An aspartate on a loop of the target, met by a tyrosine, a tryptophan and arginines from the starting binder, was the most distinctive residue of this site. The target was the plasmid maintenance system killer protein of Levilactobacillus lanxiensis, and the binder was a nanobody. All structures and binding effects here are model predictions, and experiments might show otherwise.

Target sequence: MINKGKENKNFAVLLRSYLVGAEKLKSKLRGNLMELDFESHKLGKIFNTHVSMVKRFGPLIAHGVEKRLAEIQSAERLSQISHLPPARLHLLLGDLQDFYAVSVTSNVRLVFYGLDMYGKQIVDKERITKIVITKVSDYHDK

Starting nanobody, the initial lead: EVQLVESGGGVVQPGGSLRLSCVASRITIGLNLMAWYRQTPGNQRDWLATIFPQGSTSYADSVKGRFTVSRDNAKNTVYLQMNSLRPEDTALYYCRDRINDYWGQGTLVTVSS

The two are predicted to dock like this:
């Protein structure tokens, strides 16, 4: 398994390729896993690397966002994300009506809206296969 | 820089109709999350309606069934059709680009009995 010298790097590459291959096969057999998009190119650039996320949000919030996004990207439909802690998936009210949020920390949420397989914005989490991330916001800061 | 210009406000009798327009520059409204709000003196702006880039719409309960948000991408314009107007609909109406957080100057609607 672990090989001494240079081949430790090759073993890690092979393991990562295996995990990626299994995820692609699962996607082919069951359809695509959930896709992510961003409401702006600027927001997408922030989310592109861990470094930019830590710079923008600090390490704690960046870690929480990455954890929630990994969970969402491993699901086929938004309905597979729990309304219970820690994710606490829920619909928002007011001027964020028909948006969803998941908890990132006790005070911070990831806000997004959902699209169906045809790219239409909907709220039925059983049919949502793609999300469009709009912001990371403190509950009190809105 | 994004500019949003609302128009179409005016004075109408209760039960009447108005259509507001919001012409945008330097953004493509069909790619942006656009919304309508209104404000009375001394109060916070109230959200009324959202049109998503994908064309879906959402409405506040207070206007659902009476107000319709739509857009014309060729004219880069968002509309708010207001029917069955009531005196409590009297307000300054704003359109907003929620992605870039820009607001228009507002257009005044007065519903007088």
């Amino acid at each position: 398994m672990i090989n001494k010298g240079k081949e430790n790097k090759n073993f890690a590459v092979l393991l990562r390729s295996y995990l990626v291959g299994a995820e692609k096969l699962k996607s082919k057999l069951r359809g695509n896993l959930m896709e992510l998009d961003f409401e702006s190119h600027k927001l997408g650039k922030i989310f592109n690397t861990h470094v930019s996320m830590v710079k923008r949000f600090g390490p704690l919030i960046a870690h929480g966002v990455e954890k929630r996004l990994a969970e969402i990207q491993s699901a086929e439909r938004l309905s597979q994300i729990s309304h219970l802690p820690p994710a606490r998936l829920h619909l928002l009210l007011g001027d964020l009506q028909d948006f969803y949020a998941v908890s990132v920390t006790s005070n911070v949420r990831l806000v997004f809206y959902g699209l169906d397989m045809y790219g239409k914005q909907i709220v039925d989490k059983e049919r949502i296969t793609k999300i469009v991330i709009t912001k990371v916001s403190d509950y009190h800061d809105k | 820089e994004v500019q949003l210009v609302e128009s179409g406000g005016g004075v109408v009798q209760p039960g009447g109709s108005l259509r507001l327009s919001c012409v945008a520059s330097r953004i493509t409204i069909g790619l942006n999350l656009m919304a309508w709000y209104r404000q009375t003196p001394g109060n916070q702006r109230d959200w009324l309606a959202t049109i998503f880039p994908q064309g879906s719409t959402s409405y506040a309960d207070s206007v659902k069934g009476r107000f319709t948000v739509s857009r014309d991408n060729a004219k880069n314009t968002v509309y708010l059709q207001m029917n069955s107007l009531r005196p409590e609909d009297t307000a300054l109406y704003y359109c907003r680009d929620r992605i870039n957080d820009y607001w228009g100057q507002g257009t005044l609607v007065t519903v007088s009995s």

That aspartate was Asp95. The nanobody's CDR2 loop lay against the target's Gln97, Asp98, Phe99, Tyr113 and Gln121, while CDR3 reached Asp95 and Glu39. Numbering runs sequentially along each chain, without an antibody scheme, and every swap was in the nanobody.

## Variant 1: R98K

Arg98, in CDR3, formed a salt bridge with the target's Asp95 and lay near its like-charged Lys135. The R98K mutation severely compromised predicted affinity. No reliable binding pose emerged. Lysine keeps the charge, so arginine's reach or richer hydrogen bonding may have mattered.

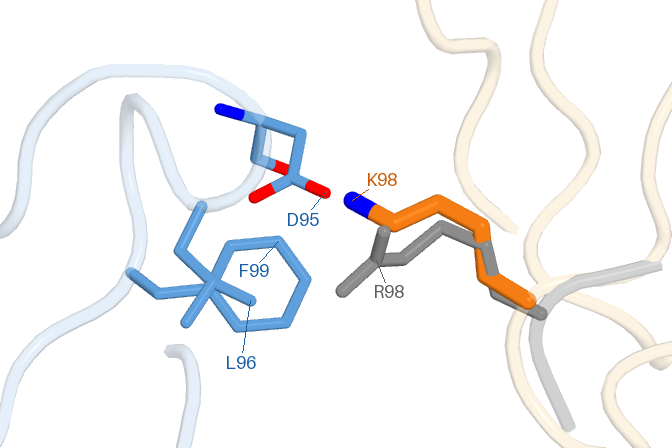
R98K overlaid on the lead's pose near target Asp95, Leu96 and Phe99, with the old side chain gray, the new one orange and target residues blue. These views use one predicted model apiece and draw its polar contacts as dashes; only those that persist from model to model count as bonds in the text.

## Variant 2: F52S and Q54L

In CDR2, Phe52 rested against the target's Phe99, Tyr113 and Gln121, while Gln54 hydrogen-bonded to Tyr113 and touched Leu115. Carrying both swaps, the nanobody was predicted to bind far worse than the current lead. Its placement became uncertain. Losing the aromatic ring, the amide or both could have been responsible.

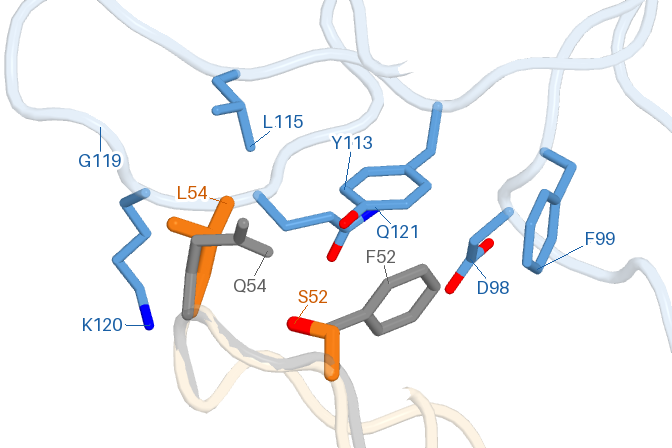
F52S and Q54L overlaid on the lead's pose near target Phe99, Tyr113, Leu115 and Gln121.

## Variant 3: Q54L and I99N

The swap at Gln54, partner of the target's Tyr113, came with one at Ile99, a CDR3 residue leaning on the target's Glu39. With Q54L and I99N, the modelled complex seemed much more loosely bound. It had no dependable geometry. Leucine's inability to hydrogen-bond was a plausible cause, though neither swap was isolated.

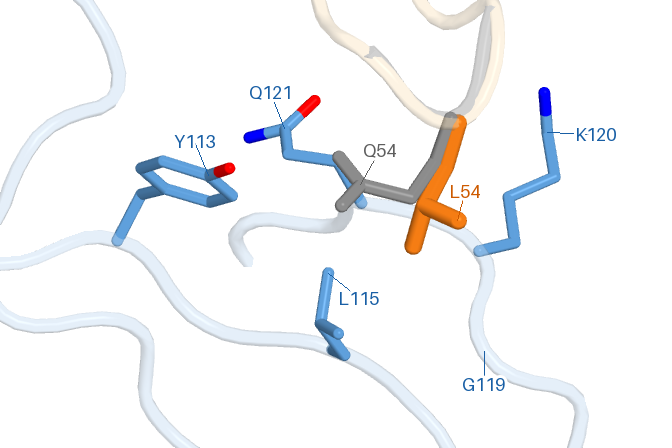
Q54L overlaid on the lead's pose near target Tyr113 and Leu115.

## Variant 4: S58L

Ser58, in CDR2, hydrogen-bonded to the target's Asp98. S58L appeared to leave predicted affinity far lower, with no settled pose. Leucine probably put a greasy group where the carboxylate needed a hydrogen-bond donor.

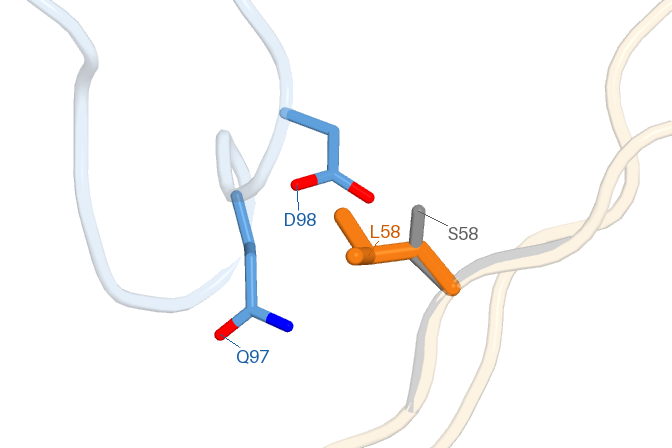
S58L overlaid on the lead's pose near target Gln97 and Asp98.

## Variant 5: S58G

This swap removed the serine side chain that bonded to the target's Asp98. After S58G, computed affinity was much lower, and the nanobody could not be placed reliably. Glycine adds no bulk, which pointed to the lost hydroxyl, or perhaps a floppier backbone, rather than crowding.

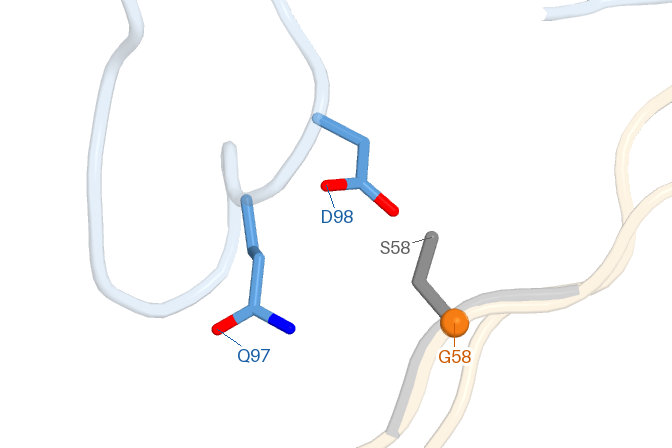
S58G overlaid on the lead's pose beside target Gln97 and Asp98.

## Variant 6: L31N

Leu31, in CDR1, had no lasting contact with the target. Applied to the current lead, L31N favored predicted binding and was carried forward. Asn31 also stayed clear, but the nanobody's Pro53 now touched the target's Tyr113, and its Arg98 lost the salt bridge to Asp95. The benefit may have come indirectly from a shift in the loops; the contacts did not explain it.

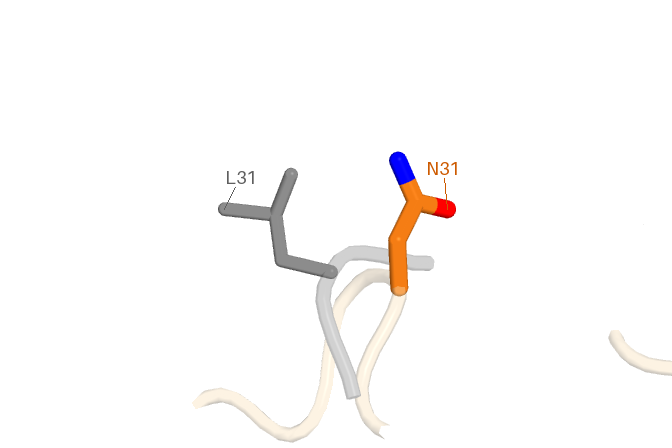
L31N, with no target residue close enough to draw.

## Variant 7: L33F and R98Y

Leu33, in CDR1, now lay against the target's Phe99, and Arg98 remained near the target's Lys135. The two mutations sharply reduced predicted affinity and left no credible pose. Any relief of charge repulsion was apparently outweighed, perhaps because one or both rings fitted poorly.

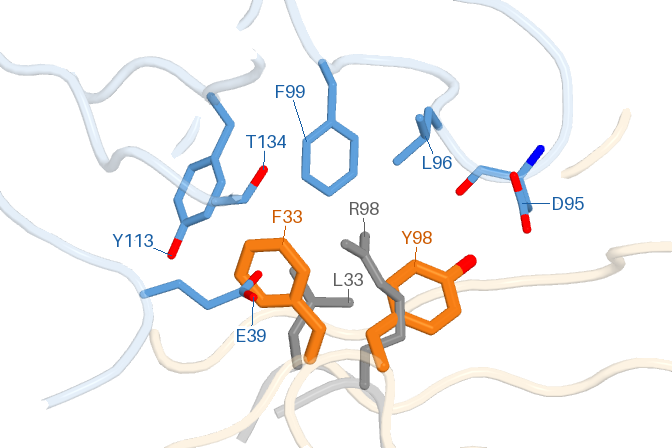
L33F and R98Y overlaid on the lead's pose near target Asp95, Phe99 and Tyr113.

## Variant 8: S58E

Here an acid replaced the hydroxyl that bonded to the target's Asp98. Carrying S58E, the nanobody was expected to bind far more weakly than the current lead. Its position was unresolved. Glutamate likely failed as a hydrogen-bond donor and also repelled the aspartate.

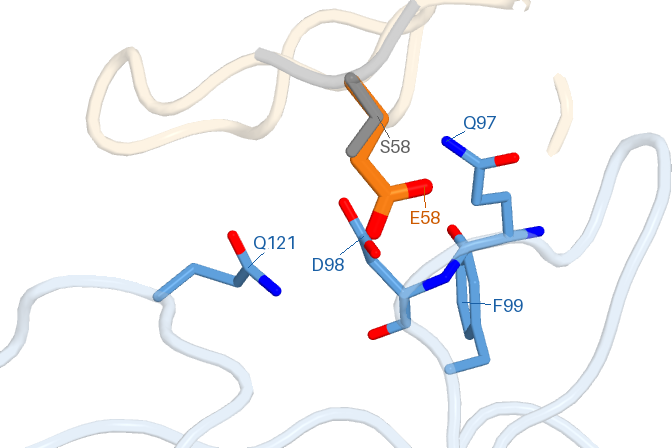
S58E overlaid on the lead's pose near target Gln97, Asp98 and Phe99.

## Variant 9: P53Y

Pro53, in CDR2, rested on the target's Tyr113. With P53Y, the predicted complex looked far looser, lacking any trustworthy arrangement. Tyrosine may have crowded the site, or the loop may have depended on proline's rigidity.

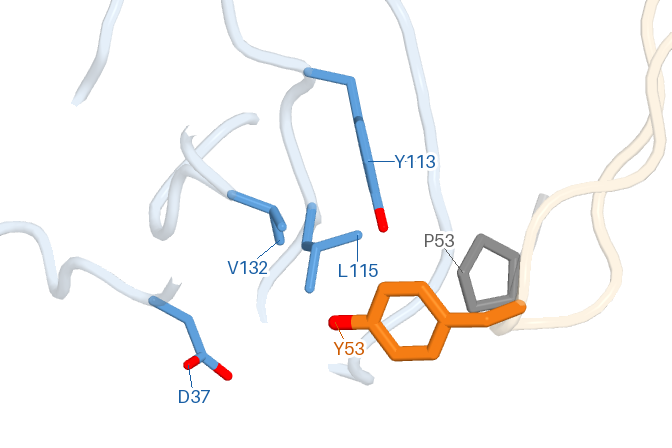
P53Y overlaid on the lead's pose near target Tyr113, Leu115 and Val132.

## Variant 10: S58A and I99Q

Ser58 bonded to the target's Asp98, and Ile99 touched the target's Glu39. Together, S58A and I99Q seemed to leave computed affinity lower. Ala58 only grazed Gln97 and Asp98, while Gln99 stayed against Glu39 and hydrogen-bonded to its backbone. The nanobody's Phe52 also reached Asp98. The missing hydroxyl was the likelier cause, given the other Ser58 swaps.

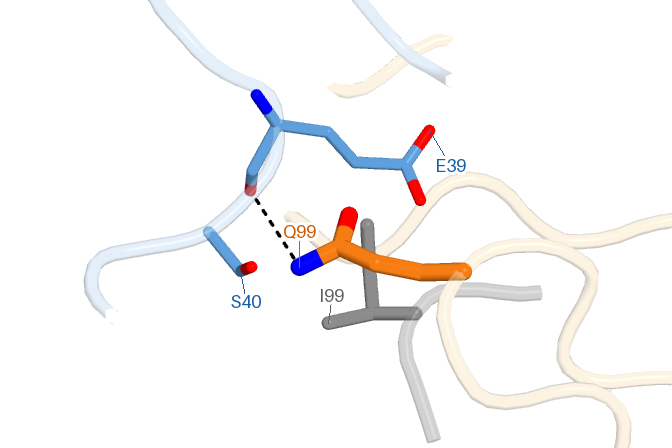
I99Q beside target Glu39 and Ser40.

## Variant 11: Q54I

Gln54 lay against the target's Tyr113 and Leu115, hydrogen-bonding to the tyrosine. After Q54I, predicted affinity was far lower, and no convincing pose remained. This lone swap suggested that hydrophobic contact could not replace the amide, consistent with both leucine variants.

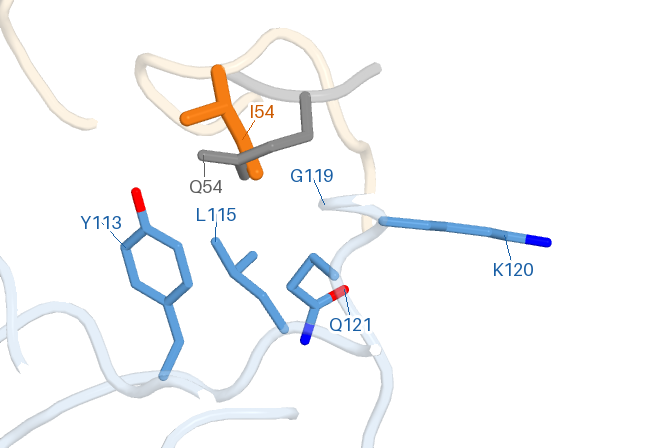
Q54I near target Tyr113, Leu115 and Gln121.

## Variant 12: S56W

Ser56, in CDR2, nestled against the target's Gln121 and hydrogen-bonded to its backbone. In the current lead, S56W strongly disfavored modelled binding. The nanobody had no clear placement, probably because so close an approach left little room for an indole ring.

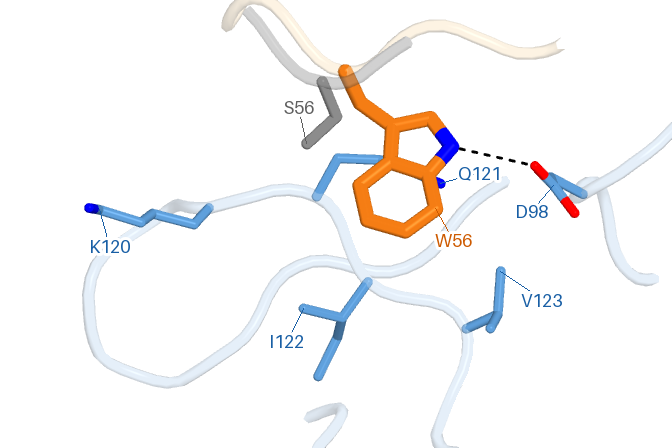
S56W near target Lys120, Gln121 and Ile122.

## Variant 13: T50A and S56N

Thr50, in CDR2, only brushed the target's Asp95, while Ser56 held the backbone of the target's Gln121. These mutations greatly weakened predicted affinity. Yet Asn56 kept serine's contacts and added a hydrogen bond to the Gln121 side chain. Ala50 made no lasting contact, and the nanobody's Pro53 left Tyr113. The contacts did not account for so large a drop, and either swap could have caused it.

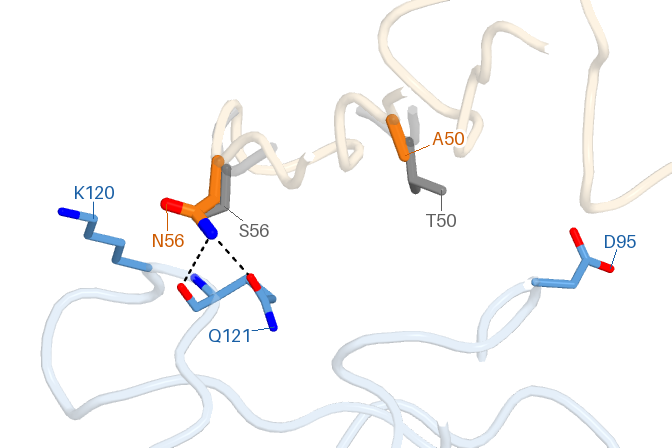
T50A and S56N near target Asp95, Lys120 and Gln121.

## Variant 14: S56I

A branched hydrocarbon replaced the serine bonded to the backbone of the target's Gln121. Carrying S56I, the nanobody bound far worse than the current lead in the prediction, without a well-defined pose. Both the extra bulk and the lost hydroxyl may have counted.

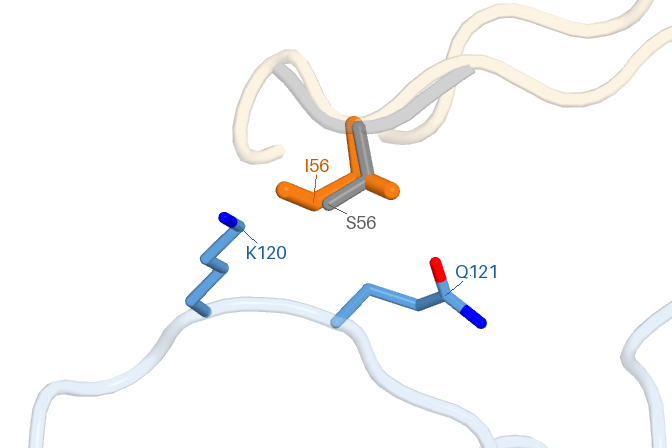
S56I overlaid on the lead's pose near target Lys120 and Gln121.

## Variant 15: R96K and I99T

In CDR3, Arg96 formed a salt bridge with the target's Asp95, and Ile99 leaned on the target's Glu39. With R96K and I99T, the modelled complex seemed more tightly bound, and both swaps joined the current lead.

Lys96 had no persistent contact, whereas Thr99 stayed against Glu39 and hydrogen-bonded to it. The nanobody's Leu33 picked up Glu39 and regained Tyr113, which it had touched at the start, while its Pro53 lost Tyr113. A hydroxyl plausibly suited the acid better than a hydrocarbon did, but neither swap could be credited alone.

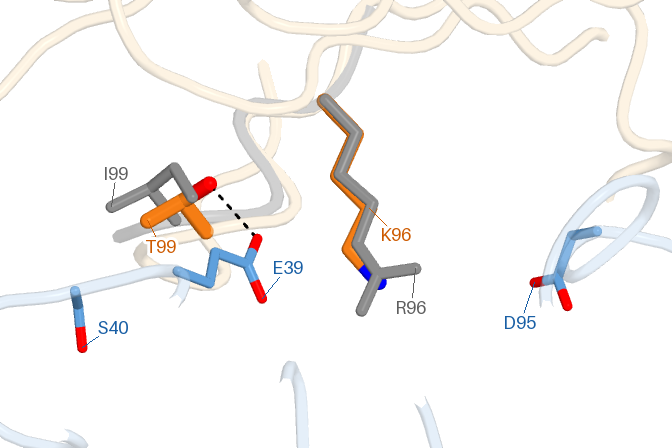
R96K and I99T near target Glu39, Ser40 and Asp95.

## Variant 16: S56Y and T99H

Ser56 hydrogen-bonded to the target's Gln121 backbone, and Thr99 to the target's Glu39. S56Y and T99H appeared to leave expected affinity much lower, with the pose in doubt. Each put a ring in place of a small hydroxyl side chain, and earlier Ser56 swaps suggested that tyrosine alone might have explained the loss.

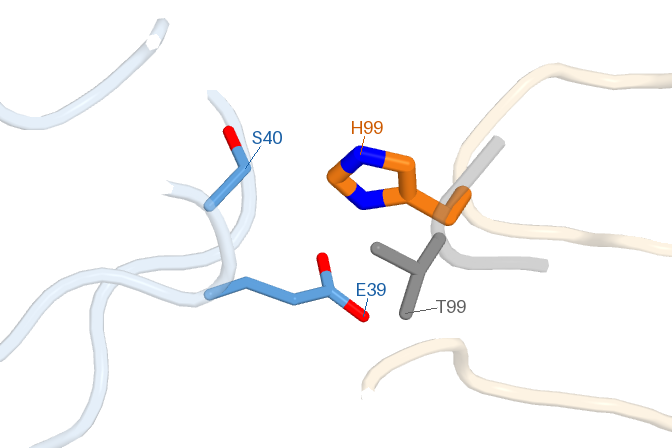
T99H beside target Glu39 and Ser40.

## Variant 17: I29V and T57V

Ile29, in CDR1, made no regular target contact, and Thr57, in CDR2, just skimmed the target's Asp98. After I29V and T57V, predicted affinity was higher, and the pair was carried forward. Neither valine held on to the target, but the nanobody's Ser58 now pressed against Asp98 as well as bonding to it. CDR2 may have settled more snugly, though which swap helped was unclear.

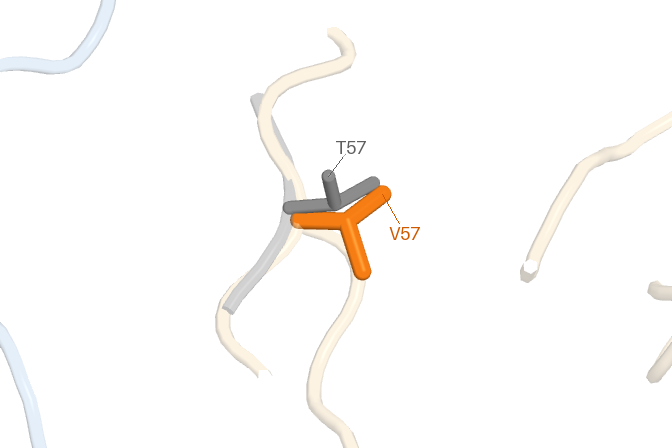
T57V, with no target residue near enough to draw.

## Variant 18: L33F and S56V

Leu33 now touched the target's Glu39, Phe99 and Tyr113, and Ser56 still held its Gln121. Applied to the current lead, L33F and S56V heavily disfavored computed binding. No reliable pose was found. Phenylalanine may have overfilled leucine's space, and valine lacked serine's hydroxyl, but their effects could not be separated.

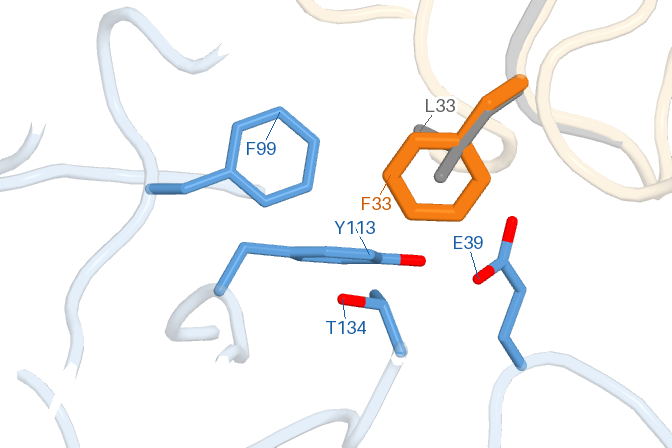
L33F overlaid on the lead's pose near target Glu39, Phe99 and Tyr113.

## What this target wants

The best design was variant 17, carrying I29V, L31N, T57V, R96K and I99T. It was predicted to bind far better than the starting nanobody, with a confidently modelled interface.

Final sequence: EVQLVESGGGVVQPGGSLRLSCVASRITVGNNLMAWYRQTPGNQRDWLATIFPQGSVSYADSVKGRFTVSRDNAKNTVYLQMNSLRPEDTALYYCKDRTNDYWGQGTLVTVSS

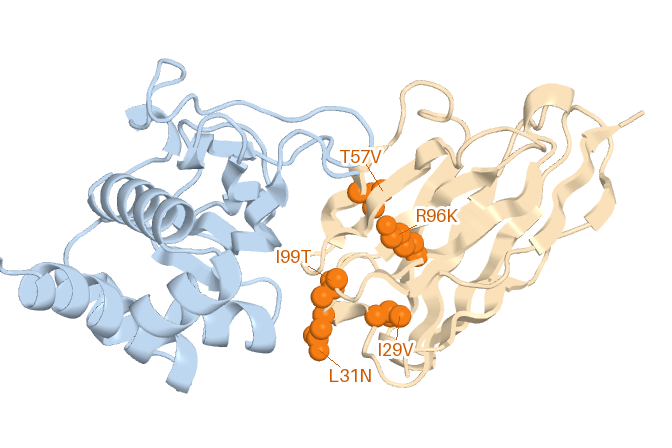
The final complex, with the target pale blue, the nanobody pale orange and side chains that differ from the start as orange spheres.

The predictions favored precise polar side chains in CDR2: Gln54 for the target's Tyr113, Ser56 for the backbone of its Gln121, and Ser58 for its Asp98. Beside them, the nanobody's Leu33 and Phe52 covered the target's Phe99 and Tyr113, although neither was changed alone. Framework residues Tyr37 and Trp47 held the target's Asp95 loop, and the backbone of the nanobody's Tyr59 bonded to Gln97; these three went untested.

In CDR3, the predictions favored keeping Arg98, which ended up hydrogen-bonded to the backbone of the target's Asp95, and were compatible with a small hydroxyl at position 99, facing its Glu39. Salt bridges to Asp95 appeared dispensable, and gains also came from swaps at or beyond the edge of the interface.

They argued against larger side chains at nanobody position 56, hydrophobic ones at 54, tyrosine at 53, lysine at 98, and losing the hydroxyl at 58. Every variant that introduced an aromatic ring was predicted to bind far worse.